# Substitutions in an antibody Fv against a Stenotrophomonas PC4 domain protein

An arginine stood out on the target's β-sheet, met in the starting model by an antibody carboxylate, an aromatic ring and backbone hydrogen bonds all at once. More arginines lay beside it, with exposed aromatic residues and a glycine-containing loop nearby. The target was the transcriptional coactivator p15 (PC4) C-terminal domain-containing protein from Stenotrophomonas, possibly a single domain of it, and the binder was an antibody Fv. All structures and binding effects described here were computed, not measured.

Target sequence: MFEYQDWTFNANGRTLVARVELDGDGGGTINRYRLTPGPAQSGLCIKVASQEEAAKRLETEVEKLLGPEW

Starting Fv: VH: EVQLVQSGAEVKKPGASVKVSCKASGYTFTNHDMHWVRQAPGQGLEWIGGIIPVTGSAKYRQKFQGRVTMTADTSTSTVYMELSSLRSEDTAVYYCAREFDSDISEYFHERLDVWGQGTLVTVSS VL: DVQVTQSPSSLSASVGDRVTITCRSSQSPNPSNLLGSLSWYLHKPGKAPQLLIYEVSYRFSGVPDRFSGSGSGTDFTLTISSLQPEDFATYYCMQGHNMNGTFGQGTKVEIK

Computed backbone of the complex, before any changes:
């Protein structure tokens, strides 16, 4: 049985929330995220080894979505 | 139009297994998780579990752990629920239901906006 | 595990009456993870359940204004301000969090 957890990050004065399917080793697979408040980006399968890696990866995903000056 | 269409009614003997299908249409299948809920005669709604179609990962209510398996086929936009070692108390209408996501929440919560028509599973000697 | 207790288990009312159904969660308060997790459903015999209220108080699309939700902490309420003939049904609350859902046991509303 896998476990979910919501991971919260602050970036550029805004809050990112990710739903993560935990791997038991400090990392997991990001299935959804949102820049709160706002719509979720869903249907994702982003593998990360840690919360720190997740934060950096999601900042990159937000830049792809909203541009580098978000 | 968003629709969930389930397979037809089943009659089973105790100890058998049943596999119910739920075909989704009218939306991007991998953008919404899918849940299964049942209602036994004279009883309320009971959540069984849910599945993330993009990864195939599923989570089940503890009482069903070991007897239920949920799978997703993204090529046909279909989820399946298989329940094994059937007992008479498993007689129920089984529903698939799509998770609705809203942009007013800070976190992710489960709420079910679109439901299949239900599948009656009867377990009798 | 979250327990959700709903009351009353049944009630009878006349068209035009104000009806109140309550739902109590055993776990509270968890910060933002649970406060907005409660939803309400309507279920009629022979039909699939229908979402009425989500995030405690937001009406789902197409739901009439007579339906409202409120609550805080562990206590939540569905109110039907003026009961209509089509509102006889069984009503359920559900608390959902982390791919886990718990329904209340239901409230059957019968029209006199």
């Amino acid at each position: 049985m896998f476990e979910y957890q919501d991971w919260t990050f602050n970036a550029n004065g805004r809050t990112l929330v990710a739903r993560v399917e935990l791997d038991g080793d400090g990392g997991g697979t990001i299935n959804r995220y949102r820049l709160t408040p706002g719509p979720a980006q869903s249907g994702l399968c982003i593998k990360v080894a840690s919360q720190e890696e997740a934060a950096k990866r999601l900042e990159t995903e937000v830049e792809k979505l909203l541009g580098p000056e978000w | 139009e968003v629709q969930l269409v389930q397979s037809g009614a089943e009659v089973k003997k105790p100890g058998a297994s049943v596999k119910v299908s739920c075909k989704a249409s009218g939306y991007t299948f991998t953008n919404h998780d899918m849940h299964w809920v049942r209602q036994a005669p004279g009883q309320g709604l009971e959540w069984i579990g849910g599945i993330i179609p993009v990864t195939g990962s599923a989570k089940y209510r503890q009482k069903f752990q070991g007897r239920v398996t949920m799978t997703a086929d993204t090529s046909t936009s279909t989820v399946y629920m298989e329940l094994s070692s059937l007992r008479s108390e498993d007689t129920a209408v089984y529903y698939c239901a799509r998770e609705f996501d809203s942009d007013i929440s800070e976190y992710f919560h489960e709420r079910l906006d679109v439901w299949g028509q239900g599948t009656l599973v009867t377990v009798s000697s | 595990d979250v327990q959700v207790t709903q009351s009353p288990s049944s009630l009878s009312a006349s068209v035009g009456d104000r009806v109140t159904i309550t739902c109590r969660s055993s776990q509270s308060p968890n910060p933002s993870n649970l406060l907005g997790s409660l939803s309400w459903y309507l279920h009629k015999p022979g039909k699939a359940p229908q979402l009425l209220i989500y995030e405690v108080s937001y009406r789902f699309s197409g739901v009439p204004d007579r339906f409202s939700g409120s609550g805080s902490g562990t206590d939540f309420t569905l109110t039907i301000s003026s009961l209509q003939p089509e509102d006889f049904a069984t009503y359920y609350c559900m608390q959902g969090h982390n791919m886990n859902g718990t329904f209340g046991q239901g409230t059957k509303v019968e029209i006199k």

Binder residues carry the prefix H: for the heavy chain or L: for the light chain, and target residues carry none. Numbering is sequential along each chain and follows no antibody scheme.

That arginine was R34, paired with H:D101. Target R32 formed salt bridges with H:D33 and H:E99, and R19 with H:E99 and H:E110. CDR-H3 ran across this basic surface to the loop at G38, while CDR-H2 and CDR-L3 reached Y4. Each variant was compared with its parent, the best design at that point.

## Variant 1: L:G96→D and L:N98→W

The predicted outcome of L:G96→D with L:N98→W was a more stable complex. In CDR-L3, L:N98 had only grazed Y4, D6 and R19, whereas the tryptophan lay against Y4 and Q5. Position L:96 had no lasting target contact as either glycine or aspartate. Elsewhere, H:K59 reached M1, and backbone hydrogen bonds appeared from H:E106 to T36 and from H:Y107 to R34.

A broad indole can cover an exposed strand better than a small amide, but the aspartate might also have altered the loop's shape, so neither could be credited alone. Both were carried forward.

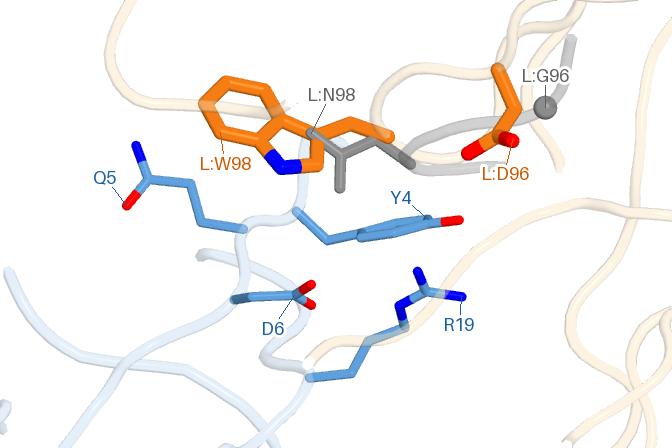
L:N98→W and L:G96→D with target Y4, Q5, D6 and R19, showing old side chains in gray, new ones in orange and target residues in blue. Each close-up shows one of several predicted models, with close polar atoms joined by dashes; the text counts only contacts that most of the models share.

## Variant 2: H:E106→H

H:E106→H weakened predicted binding. The CDR-H3 glutamate had made a backbone hydrogen bond to T36. Histidine hydrogen-bonded to T36 and rested against it and T15, while H:F108 lost touch with A40. The added packing may not have repaid the removal of a negative charge near an arginine-rich surface. The parent was kept.

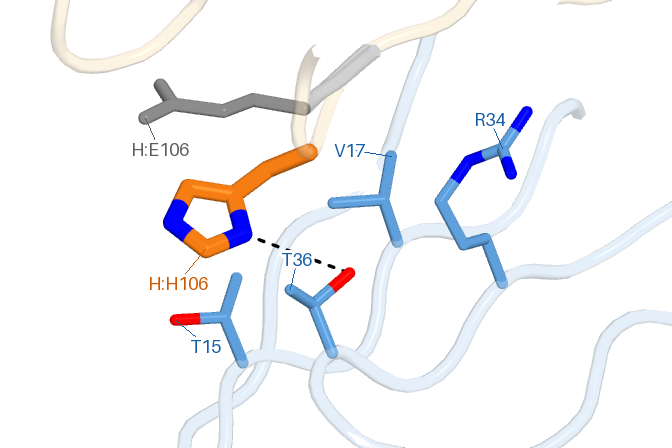
H:E106→H with target T15, V17, R34 and T36.

## Variant 3: H:D103→E

Carrying H:D103→E, the binder was expected to bind less well than its parent. Both acids lay against G38 and P39 and shared a main-chain hydrogen bond with G38, so the differences arose elsewhere. Backbone hydrogen bonds from H:E106 to T36 and from H:F108 to R19 disappeared, as did contact between H:I52 and Y4. In exchange, H:D33 paired with R19 and H:E106 leaned on T36.

With charge conserved, the extra methylene may have shifted how CDR-H3 sat on the target. The aspartate stayed.

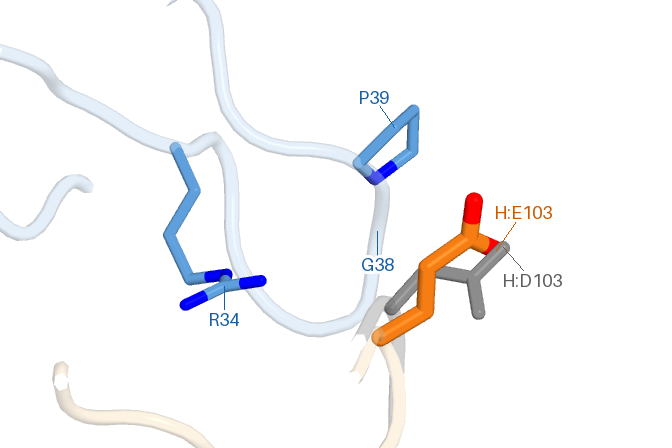
H:D103→E with target R34, G38 and P39.

## Variant 4: H:V54→T

The computed outcome of H:V54→T was a less stable complex. This CDR-H2 position touched G43 with either side chain, so the contacts did not explain the result. Threonine replaces a valine methyl with a hydroxyl, which may have lost water without finding a partner. Valine was retained.

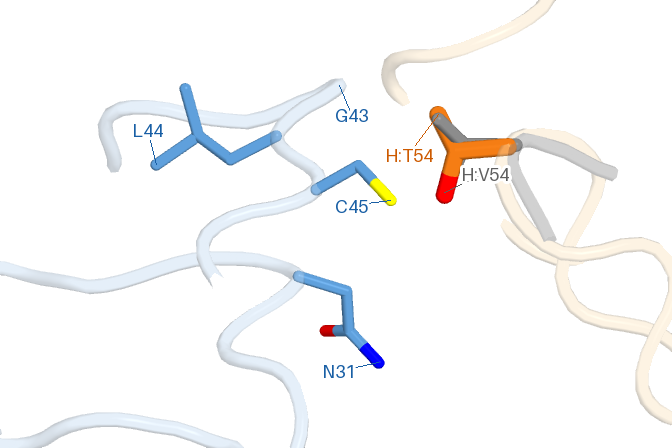
H:V54→T with target N31, G43, L44 and C45.

## Variant 5: H:E99→W and L:W98→L

H:E99→W with L:W98→L greatly weakened modelled binding. In CDR-H3, the glutamate's salt bridges to R19 and R32 gave way to a tryptophan resting on R32. The leucine in CDR-L3 still covered Y4 and Q5. Contacts of H:I52 with F2 and H:K59 with M1 were lost, along with a hydrogen bond from H:T55 to E21.

Putting a bulky neutral ring where an acid had met the arginines seemed the likelier cause, although the substitutions were not separated. Neither was kept.

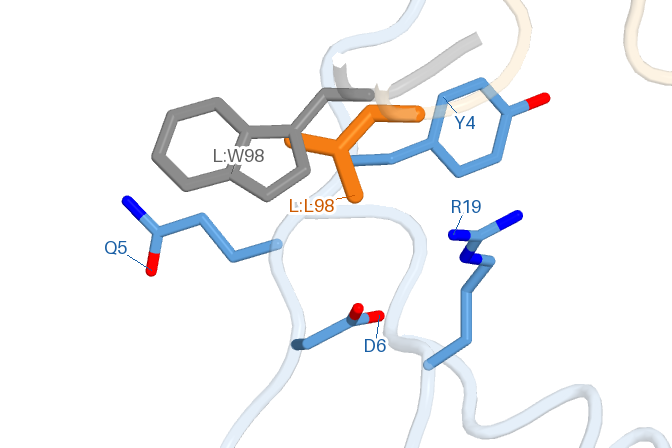
L:W98→L with target Y4, Q5, D6 and R19.

## Variant 6: H:H109→Y

With H:H109→Y, the binder was greatly improved over its parent in predicted binding. The contacts offered no clear reason: histidine and tyrosine both only brushed R19, and H:K59 and H:Q65 lost their contact with M1. The larger ring might have supported the conformation of CDR-H3 from within the antibody, but this remained conjecture. The variant became the parent.

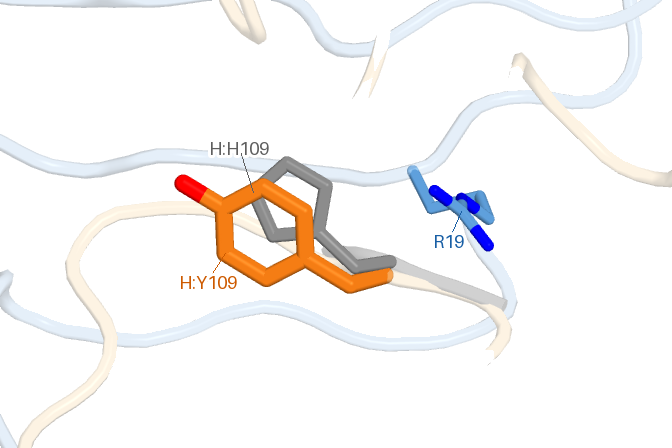
H:H109→Y with target R19.

## Variant 7: H:Y107→N and H:F108→Y

The modelled outcome of H:Y107→N with H:F108→Y was a strongly destabilized complex. In the parent's CDR-H3, H:Y107 lay on V17 and made a backbone hydrogen bond to R34. H:F108 nestled among D6, V17, A18, R19, R32, Y33, R34 and A40, with backbone hydrogen bonds to D6 and R19.

The variant could not be placed reliably on the target, leaving no new contacts to interpret. Making both residues more polar may have unseated the loop, but this pair could not show which change mattered. Both were discarded.

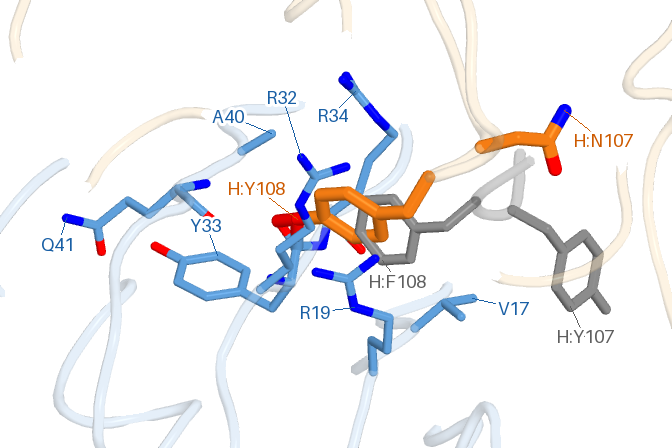
H:Y107→N and H:F108→Y with target V17, R19, R32, Y33, R34, A40 and Q41.

## Variant 8: L:W98→Q

L:W98→Q left predicted binding about unchanged. Glutamine gave up the tryptophan's packing against Y4 and Q5 and merely skimmed Y4. The salt bridge from H:K59 to E3 and the backbone hydrogen bonds from H:F108 to D6 and R19 also went, while H:K59 settled on Y4 and L:M99 on F2.

Those new contacts may have compensated. The indole appeared dispensable in this parent, a caution against attributing the gain in variant 1 to it alone. With no advantage to glutamine, tryptophan stayed.

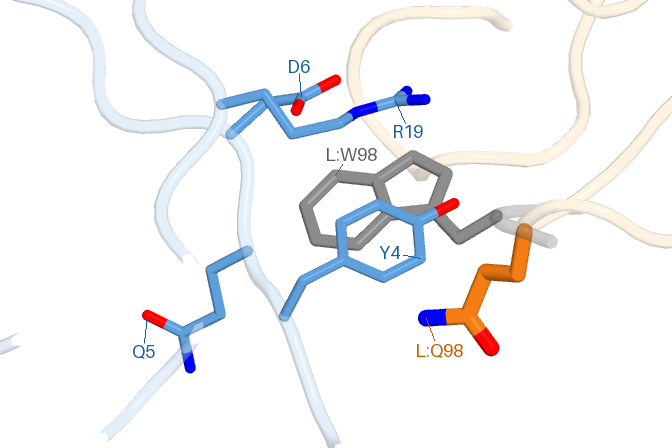
L:W98→Q with target Y4, Q5, D6 and R19.

## Variant 9: H:F108→Y

Carrying H:F108→Y alone, the binder was severely impaired in computed binding. Tyrosine still lay against R19 and R32 and formed hydrogen bonds to the backbone of Y33 and R34, but it lacked phenylalanine's wider packing and its backbone bonds to D6 and R19. H:I52 and H:T55 lost their packing against E21, and H:K59 its salt bridge to E3, although H:D33 gained one to R19.

The site probably could not accommodate the hydroxyl without displacing the ring. This substitution could have accounted for the loss in variant 7, leaving the effect of H:Y107→N unknown. Phenylalanine was retained.

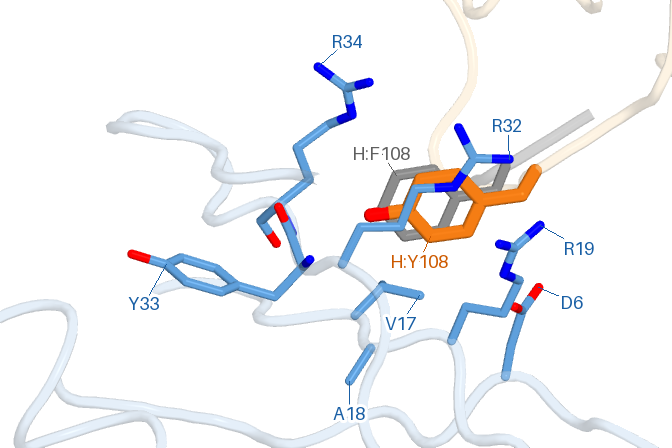
H:F108→Y with target D6, V17, A18, R19, R32, Y33 and R34.

## Variant 10: H:I52→T

The predicted outcome of H:I52→T was a stabilized complex. In the parent, this CDR-H2 isoleucine had touched F2 and E21. Threonine instead hydrogen-bonded to Y4 and sat against target N31. Nearby, H:T55 reached C45, and H:S57 gained packing against E21 and a backbone hydrogen bond to Y4, while H:K59 left F2.

A smaller side chain that kept the β-branch and added a hydroxyl seemed to suit this partly polar patch, perhaps letting the loop settle closer. The variant became the parent.

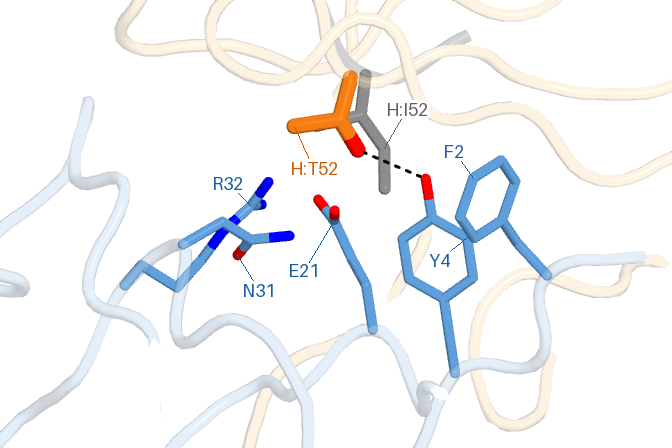
H:I52→T with target F2, Y4, E21, N31 and R32.

## Variant 11: H:N31→S

H:N31→S made little difference to modelled binding. The CDR-H1 asparagine had rested on S42, and the shorter serine made only glancing contact with S42 and G43. This contact with the target's loop apparently contributed little. The parent was kept.

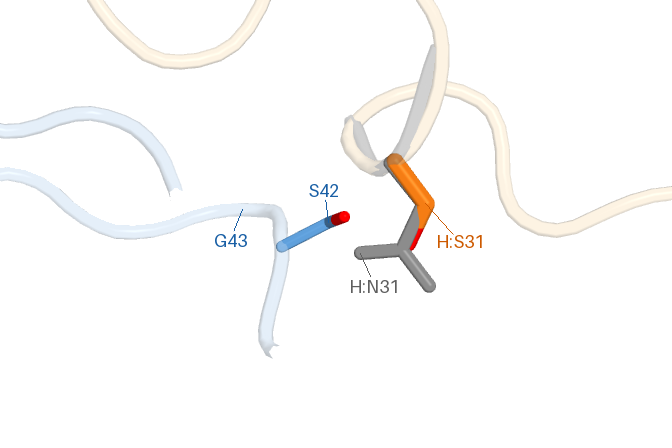
H:N31→S with target S42 and G43.

## Variant 12: H:F108→D

With H:F108→D, the binder was predicted to bind far less well than its parent. No dependable bound arrangement emerged. Although an acid might seem suited to the surrounding arginines, phenylalanine had covered a broad surface that included V17, A18 and A40, and arginine side chains themselves offer a ring room to pack. A short carboxylate probably left that space unfilled and was costly to bury. It was not adopted.

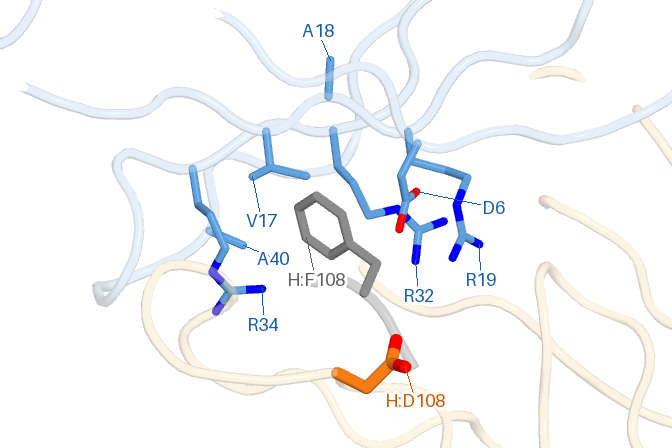
H:F108→D laid onto the parent's pose, with target D6, V17, A18, R19, R32, R34 and A40.

## Variant 13: H:F108→Y in the H:T52 parent

The computed outcome of H:F108→Y in this parent was a much less stable complex. Phenylalanine had held the same broad contacts as before, and this time the tyrosine variant's position on the target was too uncertain to read. The change in CDR-H2 had evidently not made the hydroxyl tolerable. Phenylalanine stayed.

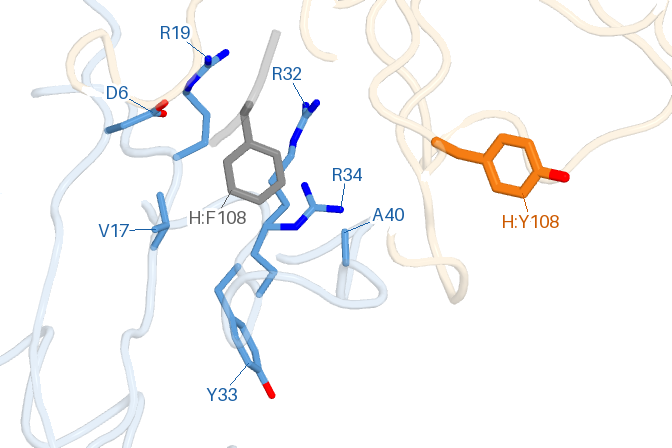
H:F108→Y laid onto the parent's pose, with target D6, V17, R19, R32, Y33, R34 and A40.

## Variant 14: H:Y107→M

H:Y107→M left expected binding about the same. Methionine preserved the contact with V17 and the backbone hydrogen bond to R34, and also touched D6. A flexible nonpolar side chain thus seemed able to stand in for the ring. The parent was kept.

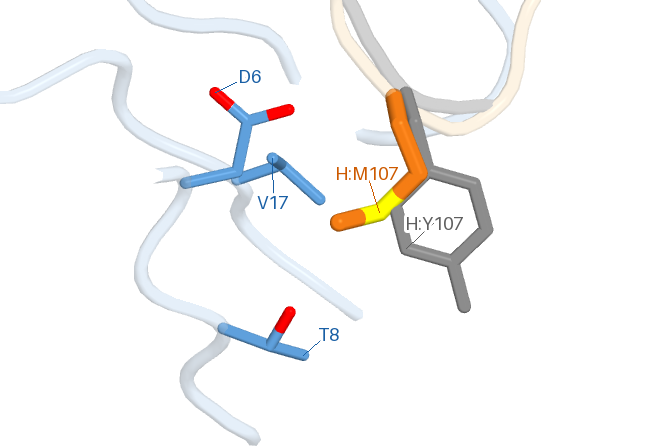
H:Y107→M with target D6, T8 and V17.

## Variant 15: H:T52→N and L:W98→T

Carrying H:T52→N and L:W98→T, the binder fell far below its parent in predicted binding. Asparagine hydrogen-bonded to target E21 and N31 but lost threonine's bond to Y4. The backbone bond from H:S57 to Y4 also went, as did the packing of H:V54 against L44 and H:T55 against C45. In CDR-L3, threonine touched only Y4, where tryptophan had spanned Y4, Q5 and D6.

The earlier tolerance of glutamine at L:98 pointed toward disturbance of CDR-H2, but neither substitution was tested alone. Both were discarded.

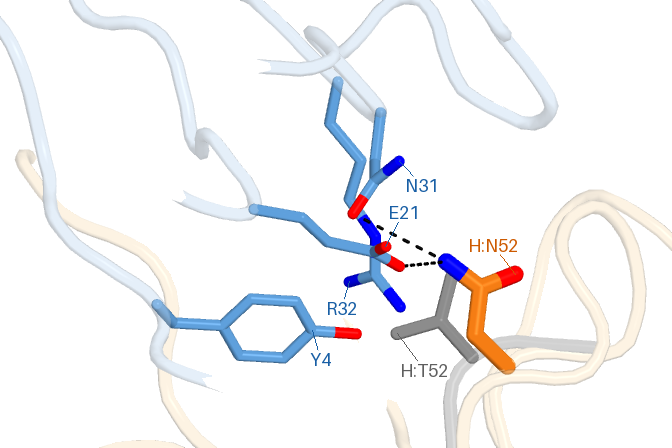
H:T52→N with target Y4, E21, N31 and R32.

## The final design

The best design was variant 10, carrying H:I52→T, H:H109→Y, L:G96→D and L:N98→W. It was predicted to bind far better than the starting Fv, and its interface was modelled with confidence.

Final Fv: VH: EVQLVQSGAEVKKPGASVKVSCKASGYTFTNHDMHWVRQAPGQGLEWIGGITPVTGSAKYRQKFQGRVTMTADTSTSTVYMELSSLRSEDTAVYYCAREFDSDISEYFYERLDVWGQGTLVTVSS VL: DVQVTQSPSSLSASVGDRVTITCRSSQSPNPSNLLGSLSWYLHKPGKAPQLLIYEVSYRFSGVPDRFSGSGSGTDFTLTISSLQPEDFATYYCMQDHWMNGTFGQGTKVEIK

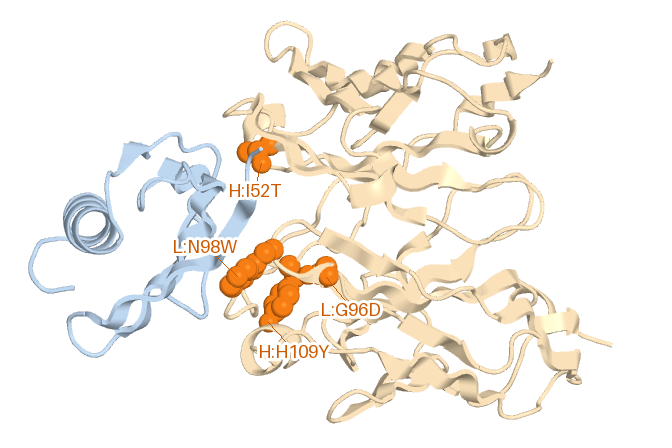
The whole final complex, with the target in pale blue, the binder in pale orange and side chains that differ from the start as orange spheres.

## What the predictions favored

The clearest preference was for phenylalanine at H:108, seated among V17, R19, R32 and R34. Acids surrounded it, with H:D33 and H:E99 meeting R32, H:D101 meeting R34 and H:E110 meeting R19. The predictions also favored aspartate at H:103, glutamate at H:106 and, strongly, tyrosine at H:109 despite its scant target contact. In CDR-H2 they favored a small hydroxyl-bearing threonine at H:52, facing Y4, and nonpolar valine at H:54, against G43 and L44.

There was room for methionine at H:107, serine at H:31 and glutamine at L:98. The predictions argued against a hydroxyl or an acid at H:108, a longer acid at H:103, histidine at H:106 and threonine at H:54. Tryptophan at H:99 and asparagine at H:52 were also suspect, though each was seen only alongside another substitution.